The binder covers a mostly helical surface of an HPt domain-containing protein from Allomuricauda, where leucines and methionines lie among charged and polar side chains. Every structure and binding outcome here is computed rather than measured.

Target sequence: MATKITIQQFESQLKNAEQPFDIKNLLTECMGQVALLEELIRLFKQNVLEFIGNLKVHLTNEDMKGLAFACHKMKSGIKMMKAHGLLQIVEQIDLESKTGKDLKHLNFLYNHFIDEYSRLEKQIDRECDEMKNQ

Starting minibinder: DIIEILKLLAKATRDKNLRKEIRRIIEPLEKSGGGLDPEPLKKLIGIIIFIYYNNKEEEEEEEEEDEEDDD

A model of the two together, with the target as the first chain:
């Protein structure tokens, strides 16, 4: 396709097309300390499972303030792991809980988060295994 | 002072593994002296604080379960 796009549009497409997670980058941020990285990953996974459970309860109870609080709490771990795909979903849940409050849309976003996390978890595990076998 | 913050976190945590990893980080920083790039250190501090608070939350949950009396 020979469509002309702006530099900003091209940069956005590269950012969105790149894998947001890179275990080597995270290891560098941990100053090469594998034990620190493994603890970070363990806690991230724990926080995601807690978020998934808490969101289910809040959706069932139609607790919009609970949804927003859970989203705020989850964002720090997602940003630390550079899980940009998950961040976009959590930001949409947070926005919907404060504006439209459409439960059908919220449940769609919730299931979308679970699907995206499942793919990310497999990527994390694969890259960790590859790092250890090198 | 980033090194002093790291020392305080190492002293405060009850997680022996976290303390050990923090001290492994402090040692080369003190040896290198000044001139360190602050951006990687800020990211490192964020990671350590995240781990510290999650470990502290787990410890507090365990203590609360043990301290709850069934009257």
């Amino acid at each position: 396709m020979a469509t002309k796009i702006t530099i900003q549009q091209f940069e956005s497409q590269l950012k969105n097309a790149e894998q947001p997670f890179d275990i080597k980058n995270l290891l560098t941020e941990c100053m090469g300390q594998v034990a620190l990285l493994e603890e970070l990953i363990r806690l991230f996974k724990q926080n995601v499972l807690e978020f998934i459970g808490n969101l289910k309860v809040h959706l069932t109870n139609e607790d919009m303030k609970g949804l927003a609080f859970a989203c705020h709490k989850m964002k720090s771990g997602i940003k630390m792991m550079k899980a940009h795909g998950l961040l976009q979903i959590v930001e949409q849940i947070d926005l919907e809980s404060k504006t439209g409050k459409d439960l059908k849309h919220l449940n769609f976003l919730y299931n979308h988060f679970i699907d995206e996390y499942s793919r990310l978890e497999k990527q994390i595990d694969r890259e960790c295994d590859e790092m250890k076998n090198q | 002072d980033i090194i002093e913050i790291l020392k305080l976190l190492a002293k405060a945590t009850r997680d022996k593994n976290l303390r050990k990893e923090i001290r492994r980080i402090i040692e080369p920083l003190e040896k290198s002296g000044g001139g360190l790039d602050p951006e990687p250190l800020k990211k490192l501090i964020g990671i350590i604080i995240f781990i510290y608070y999650n470990n502290k939350e787990e410890e507090e949950e365990e203590e609360e379960e043990d301290e709850e009396d069934d009257d």

Each step mutates the binder and is compared with the incumbent, the best design so far.

## Step 1: position 51

Does I51F, in binder helix 3, raise, lower or preserve predicted binding? It lowers it. Phenylalanine adds aromatic bulk, but neither the starting design nor this variant can be placed reliably on the target, so no contact explains the drop.

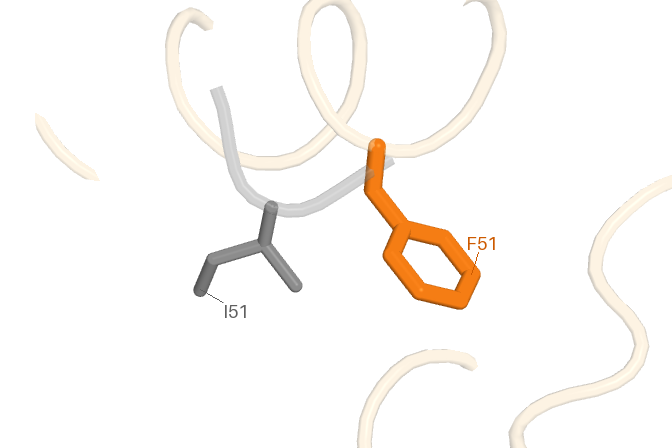
I51F with the old binder overlaid on the new pose, the old side chain gray and the new orange; target residues, blue in close-ups, are too distant to appear. The close-ups each come from a single predicted structure, whose polar contacts are dashed; a bond that most other predictions lack is treated as absent in the text.

## Step 2: position 54

Should N54Q, also in helix 3, be avoided? Yes, predicted binding drops. Glutamine keeps the amide and extends it by one carbon, and the pose stays uncertain.

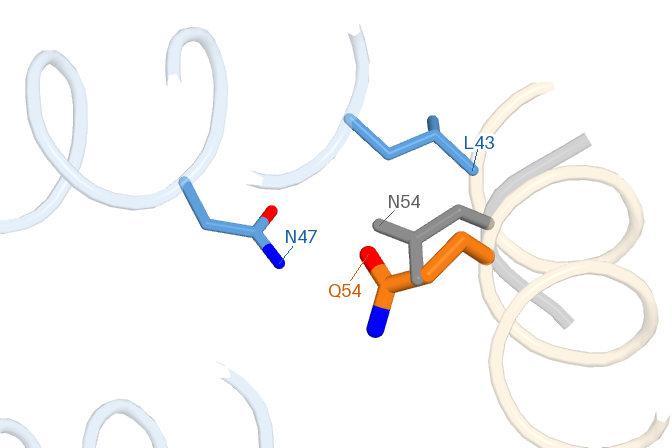
N54Q with target L43 and N47.

## Step 3: position 21

How does predicted binding shift, if at all, with E21R in helix 2? It holds about level. Reversing the charge leaves the binder without a dependable pose.

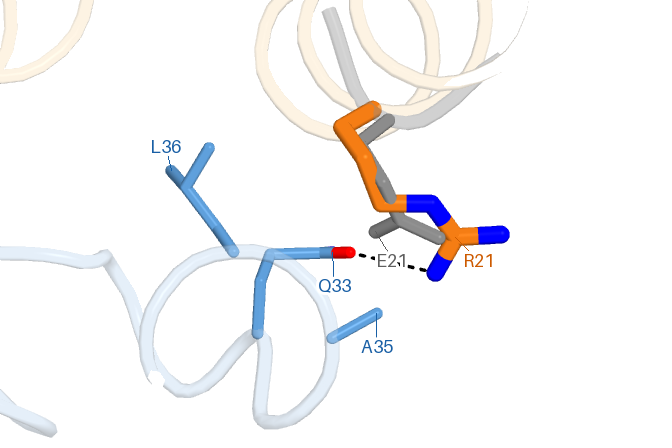
E21R with target Q33, A35 and L36.

## Step 4: position 54

What is the verdict on N54L? It is predicted to be detrimental. Leucine replaces the polar amide with a hydrocarbon of similar size, and there are still no trustworthy contacts to interpret.

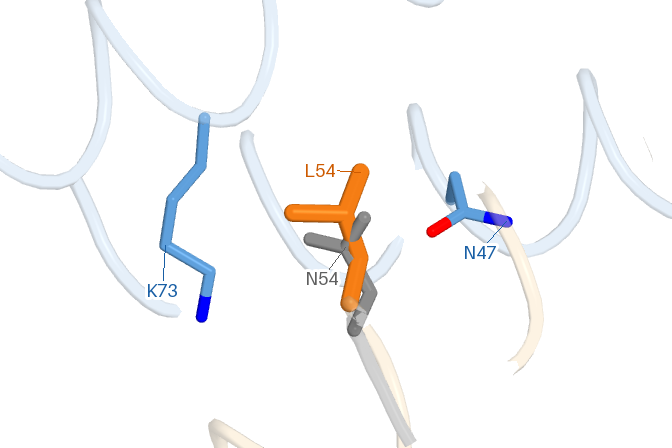
N54L with target N47 and K73, the old binder overlaid on the new pose.

## Step 5: position 47

Does I47V, in helix 3, favour or disfavour binding? The prediction disfavours it. Valine is one methyl group smaller, but with both poses unresolved, the cause is unclear.

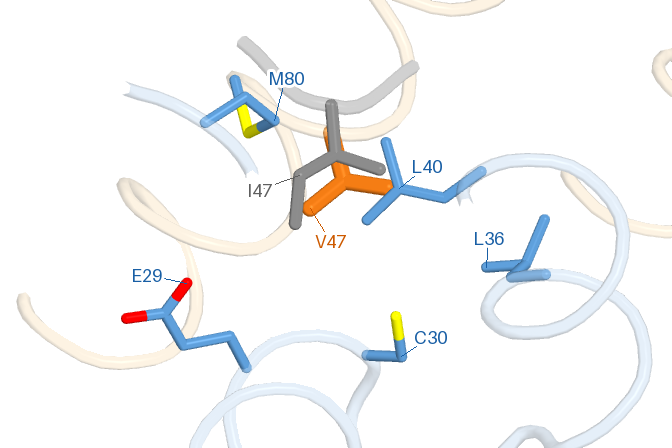
I47V with target E29, C30, L36, L40 and M80.

## Step 6: position 54

Is it true that the N54I variant and the incumbent bind about equally? No, the variant is predicted to bind worse. Isoleucine, like leucine, removes the side chain's ability to hydrogen bond, and the placement remains uncertain.

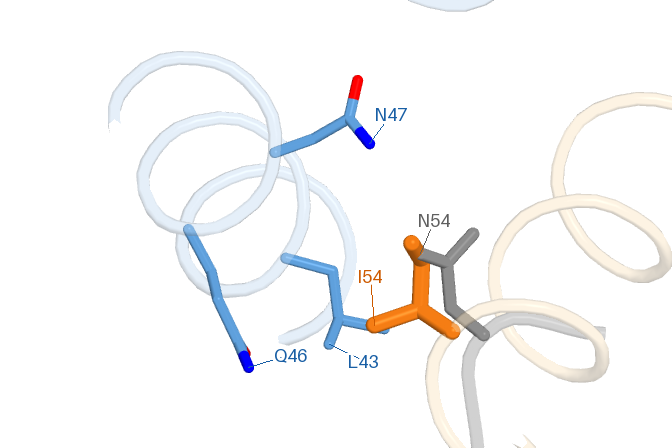
N54I with target L43, Q46 and N47.

## Step 7: position 21

Will E21T strengthen, weaken or preserve binding? It strengthens predicted binding, and the variant becomes the incumbent. The binder now has a credible pose, with T21 resting against target Q33 and L36. A short, uncharged side chain may fit this partly nonpolar spot better than either glutamate or arginine, both long and charged.

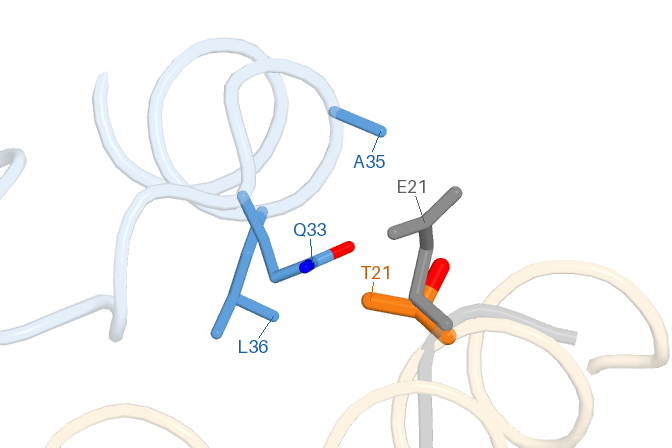
E21T with target Q33, A35 and L36.

## Step 8: position 54

Is N54F a mutation to avoid? Yes, predicted binding falls sharply. In the incumbent, binder N54 lies against target L43 and hydrogen bonds to target N47. Phenylalanine cannot make that bond, and the pose becomes unreliable.

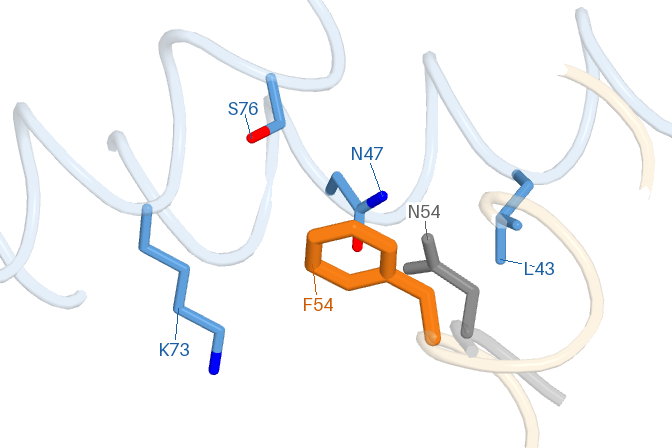
N54F with target L43, N47, K73 and S76.

## Step 9: position 54

Which way, if any, does N54Y move predicted binding? Steeply downward. Despite tyrosine's hydroxyl, the defined pose disappears, along with any clear contact to target L43 and N47. Since glutamine, leucine, isoleucine and phenylalanine also fare worse, the site probably needs both asparagine's polarity and its short reach.

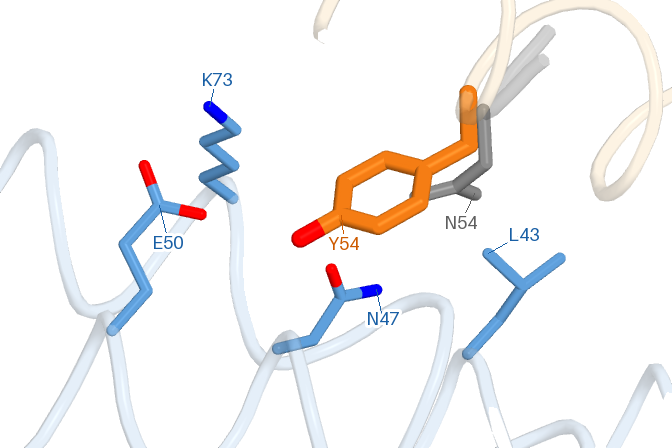
N54Y overlaid on the earlier design's pose, with target L43, N47, E50 and K73.

## Step 10: position 46

How should G46L, in helix 3, be judged? As detrimental to predicted binding. Binder G46 only grazes target M80, and with leucine the binder has no reliable placement. The helix may pass too close to the target here to admit a large side chain.

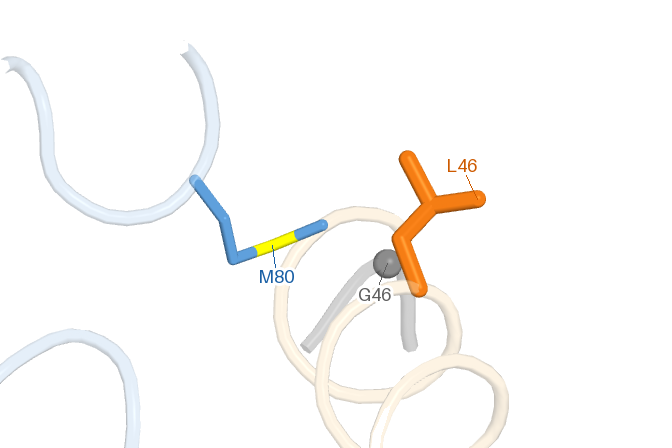
G46L with target M80.

## Step 11: position 57

Does E57W, in helix 3, help or hinder binding? It is predicted to hinder it. Binder E57 forms a salt bridge with target K73, whereas tryptophan finds no lasting partner. Binder I25 also loses touch with target M31, so the cost may extend beyond the charge pair.

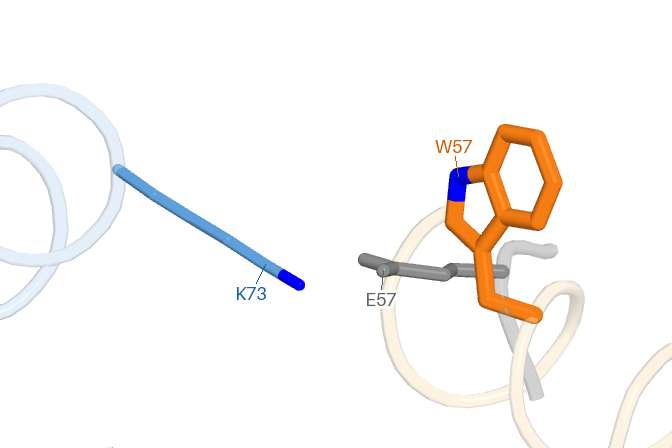
E57W with target K73.

## Step 12: position 25

Is it true that I25V, in helix 2, leaves binding about equal to the incumbent's? Yes, by prediction, and the incumbent stays. Binder I25 touches target M31 and Q33, while valine reaches only Q33. Binder I47 also loses its contact with target L36, yet these losses appear tolerable.

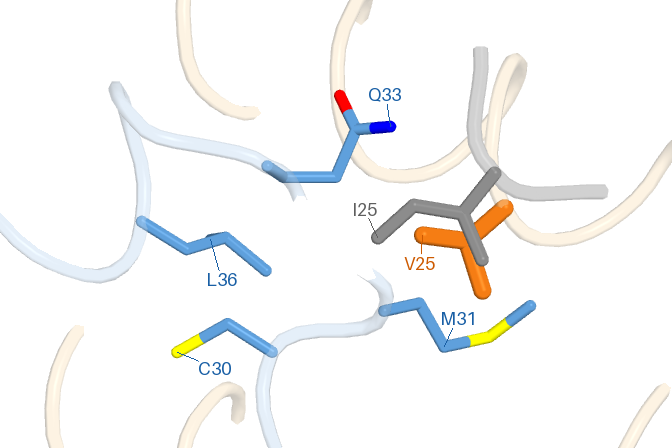
I25V with target C30, M31, Q33 and L36.

## Step 13: position 25

Does I25N raise, lower or preserve predicted binding? It lowers it greatly. Isoleucine's packing against target M31 and Q33 gives way to an uncertain pose. With valine tolerated, nonpolar character seems to matter more here than exact length.

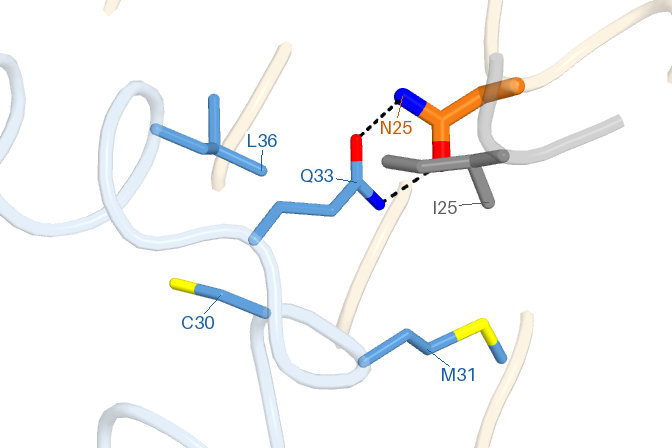
I25N with target C30, M31, Q33 and L36.

## Step 14: position 57

Should a designer steer clear of E57Y? Yes, predicted binding declines. Tyrosine merely brushes target K73 where glutamate forms a salt bridge, and binder I25 again loses target M31. Neither aromatic ring seems to replace an acid facing this lysine.

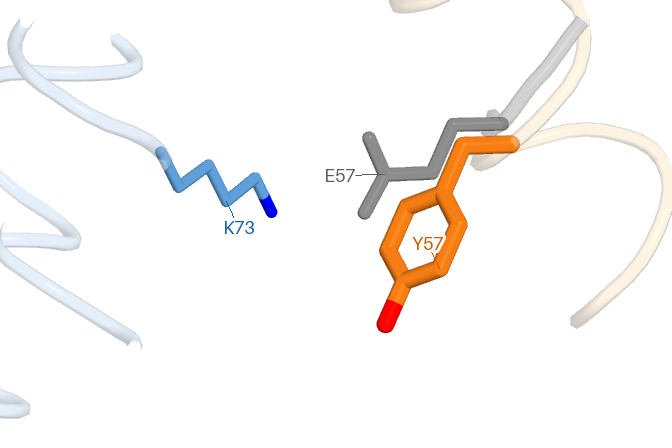
E57Y with target K73.

## Step 15: position 43

What shift, if any, comes with K43R in helix 3? Predicted binding moves upward, and the mutation is carried forward. Binder K43 lies against target E29 and forms a salt bridge with it. Arginine keeps both interactions, adds packing against target M80 and hydrogen bonds to that residue's backbone. Its broad guanidinium group can serve several partners, which probably explains the gain, although both side chains sit near the like charge of target K82.

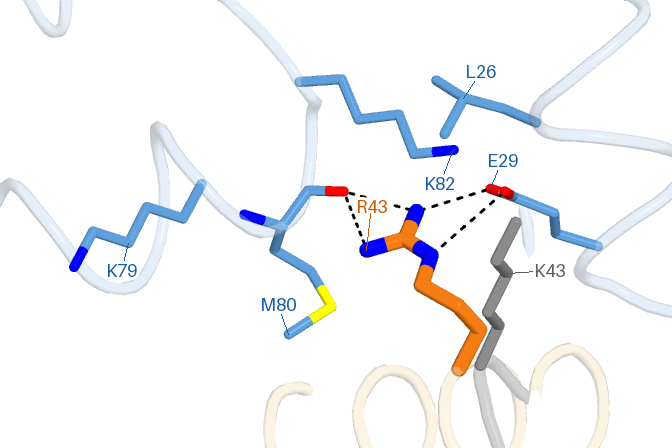
K43R with target L26, E29, K79, M80 and K82.

## Step 16: positions 9 and 51

What is the verdict on L9I/I51V, in helices 1 and 3? The pair is predicted to be beneficial, and both mutations are kept. Position 9 has no persistent target contact before or after, and V51 touches the same target residues as isoleucine: L36, E39, L40 and L43. Meanwhile, binder T21 loses target L36, and binder E57 loses its salt bridge to target K73. These contacts do not explain the gain, and neither mutation can be credited alone.

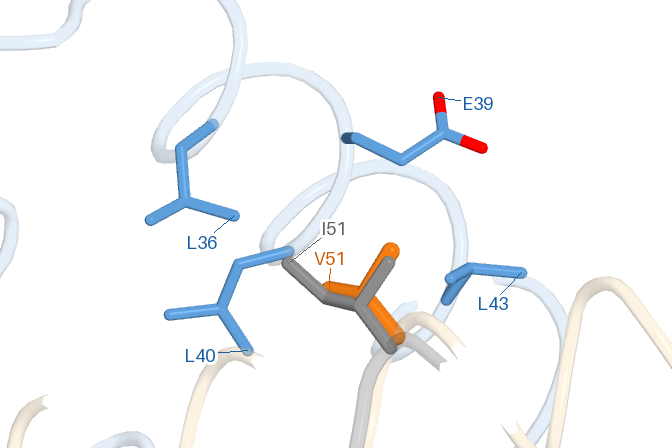
I51V with target L36, E39, L40 and L43.

## Step 17: position 50

Does F50V, in helix 3, favour or disfavour binding? The prediction strongly disfavours it. Binder F50 sits against target L40 and G77, and with valine the pose is no longer dependable. Glycine's lack of a side chain plausibly leaves a hollow that a ring fills and valine cannot.

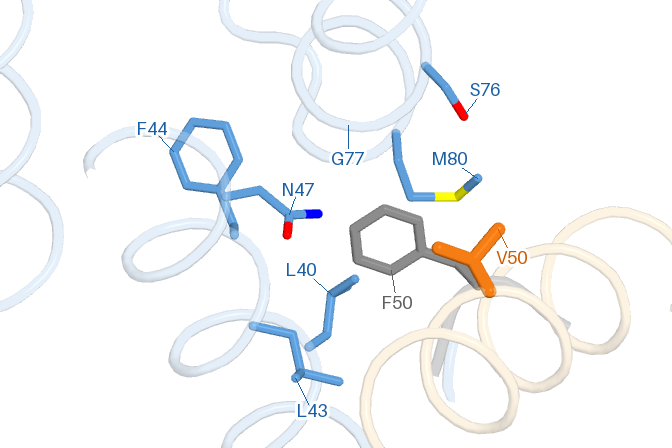
F50V overlaid on the earlier design's pose, with target residues including L40, G77 and M80.

## Step 18: positions 47 and 50

Is it true that the I47W/F50L variant binds about as well as the incumbent? No, it is predicted to bind far worse. Binder I47 nestles among target C30, L36, L40 and M80, while F50 meets L40 and G77, and the variant has no reliable pose. Tryptophan may crowd the first site, or leucine may underfill the second, but their effects cannot be separated.

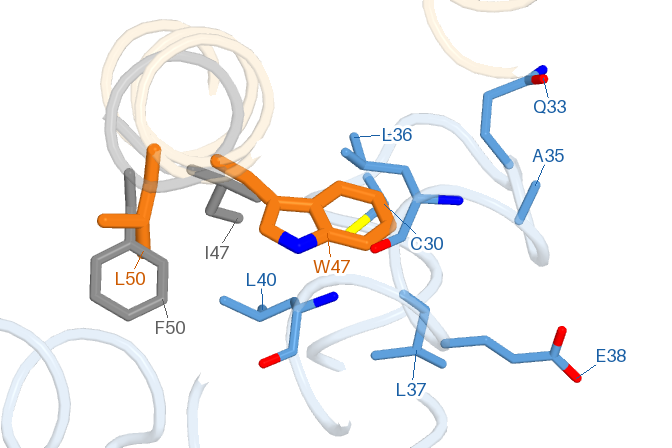
I47W/F50L overlaid on the earlier design's pose, with target residues including C30, L36 and L40.

## Step 19: position 55

Will N55L, in helix 3, strengthen, weaken or preserve binding? It strengthens predicted binding and is kept. Binder N55 only skims target E39, R42 and L43, whereas leucine settles against L43, probably a better match for that nonpolar side chain. A close approach between the like charges of binder D15 and target E39 also disappears, which may contribute.

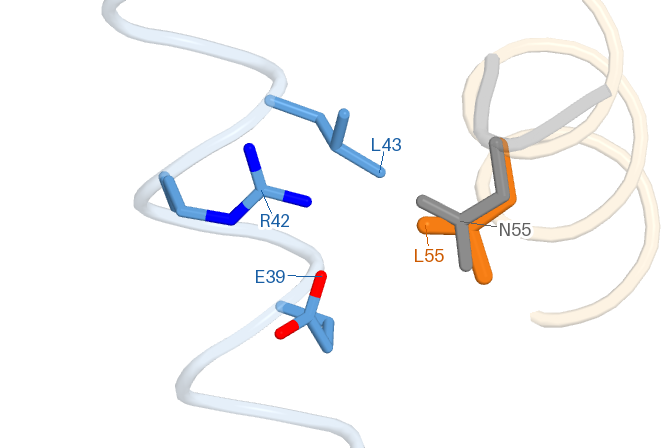
N55L with target E39, R42 and L43.

## What the target wants

The best design overall carries L9I/E21T/K43R/I51V/N55L. It has a confidently modelled interface and is predicted to bind far better than the starting design.

Final sequence: DIIEILKLIAKATRDKNLRKTIRRIIEPLEKSGGGLDPEPLKRLIGIIIFVYYNLKEEEEEEEEEDEEDDD

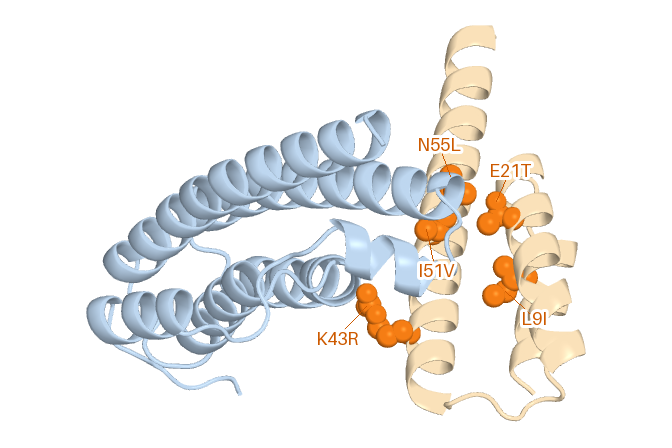
The whole final complex, with the target pale blue, the binder pale orange and side chains that differ from the start as orange spheres.

The predictions favour a nonpolar face on binder helix 3. Its L44, I47, I48, F50, V51 and L55 together cover target C30, M31, L36, L40, L43, G77 and M80. The preferred side chains are isoleucine at 47, phenylalanine at 50, a modest aliphatic group at 51 and leucine at 55. From helix 2, binder T21, R24, I25 and L29 cover target M31 and Q33, with threonine favoured at 21 and either isoleucine or valine at 25.

Around this core, the predictions favour matched polar partners: binder R43 for target E29 and the M80 backbone, binder N54 for target N47, and binder E57 for target K73, a salt bridge present again in the final model. Binder E58 also pairs with target R42, though no step tests it.

The changes to avoid, by these predictions, are a long charged side chain at binder position 21, asparagine at 25, leucine at 46, valine at 47 or 50, phenylalanine at 51, larger or nonpolar replacements at 54, and aromatic rings at 57.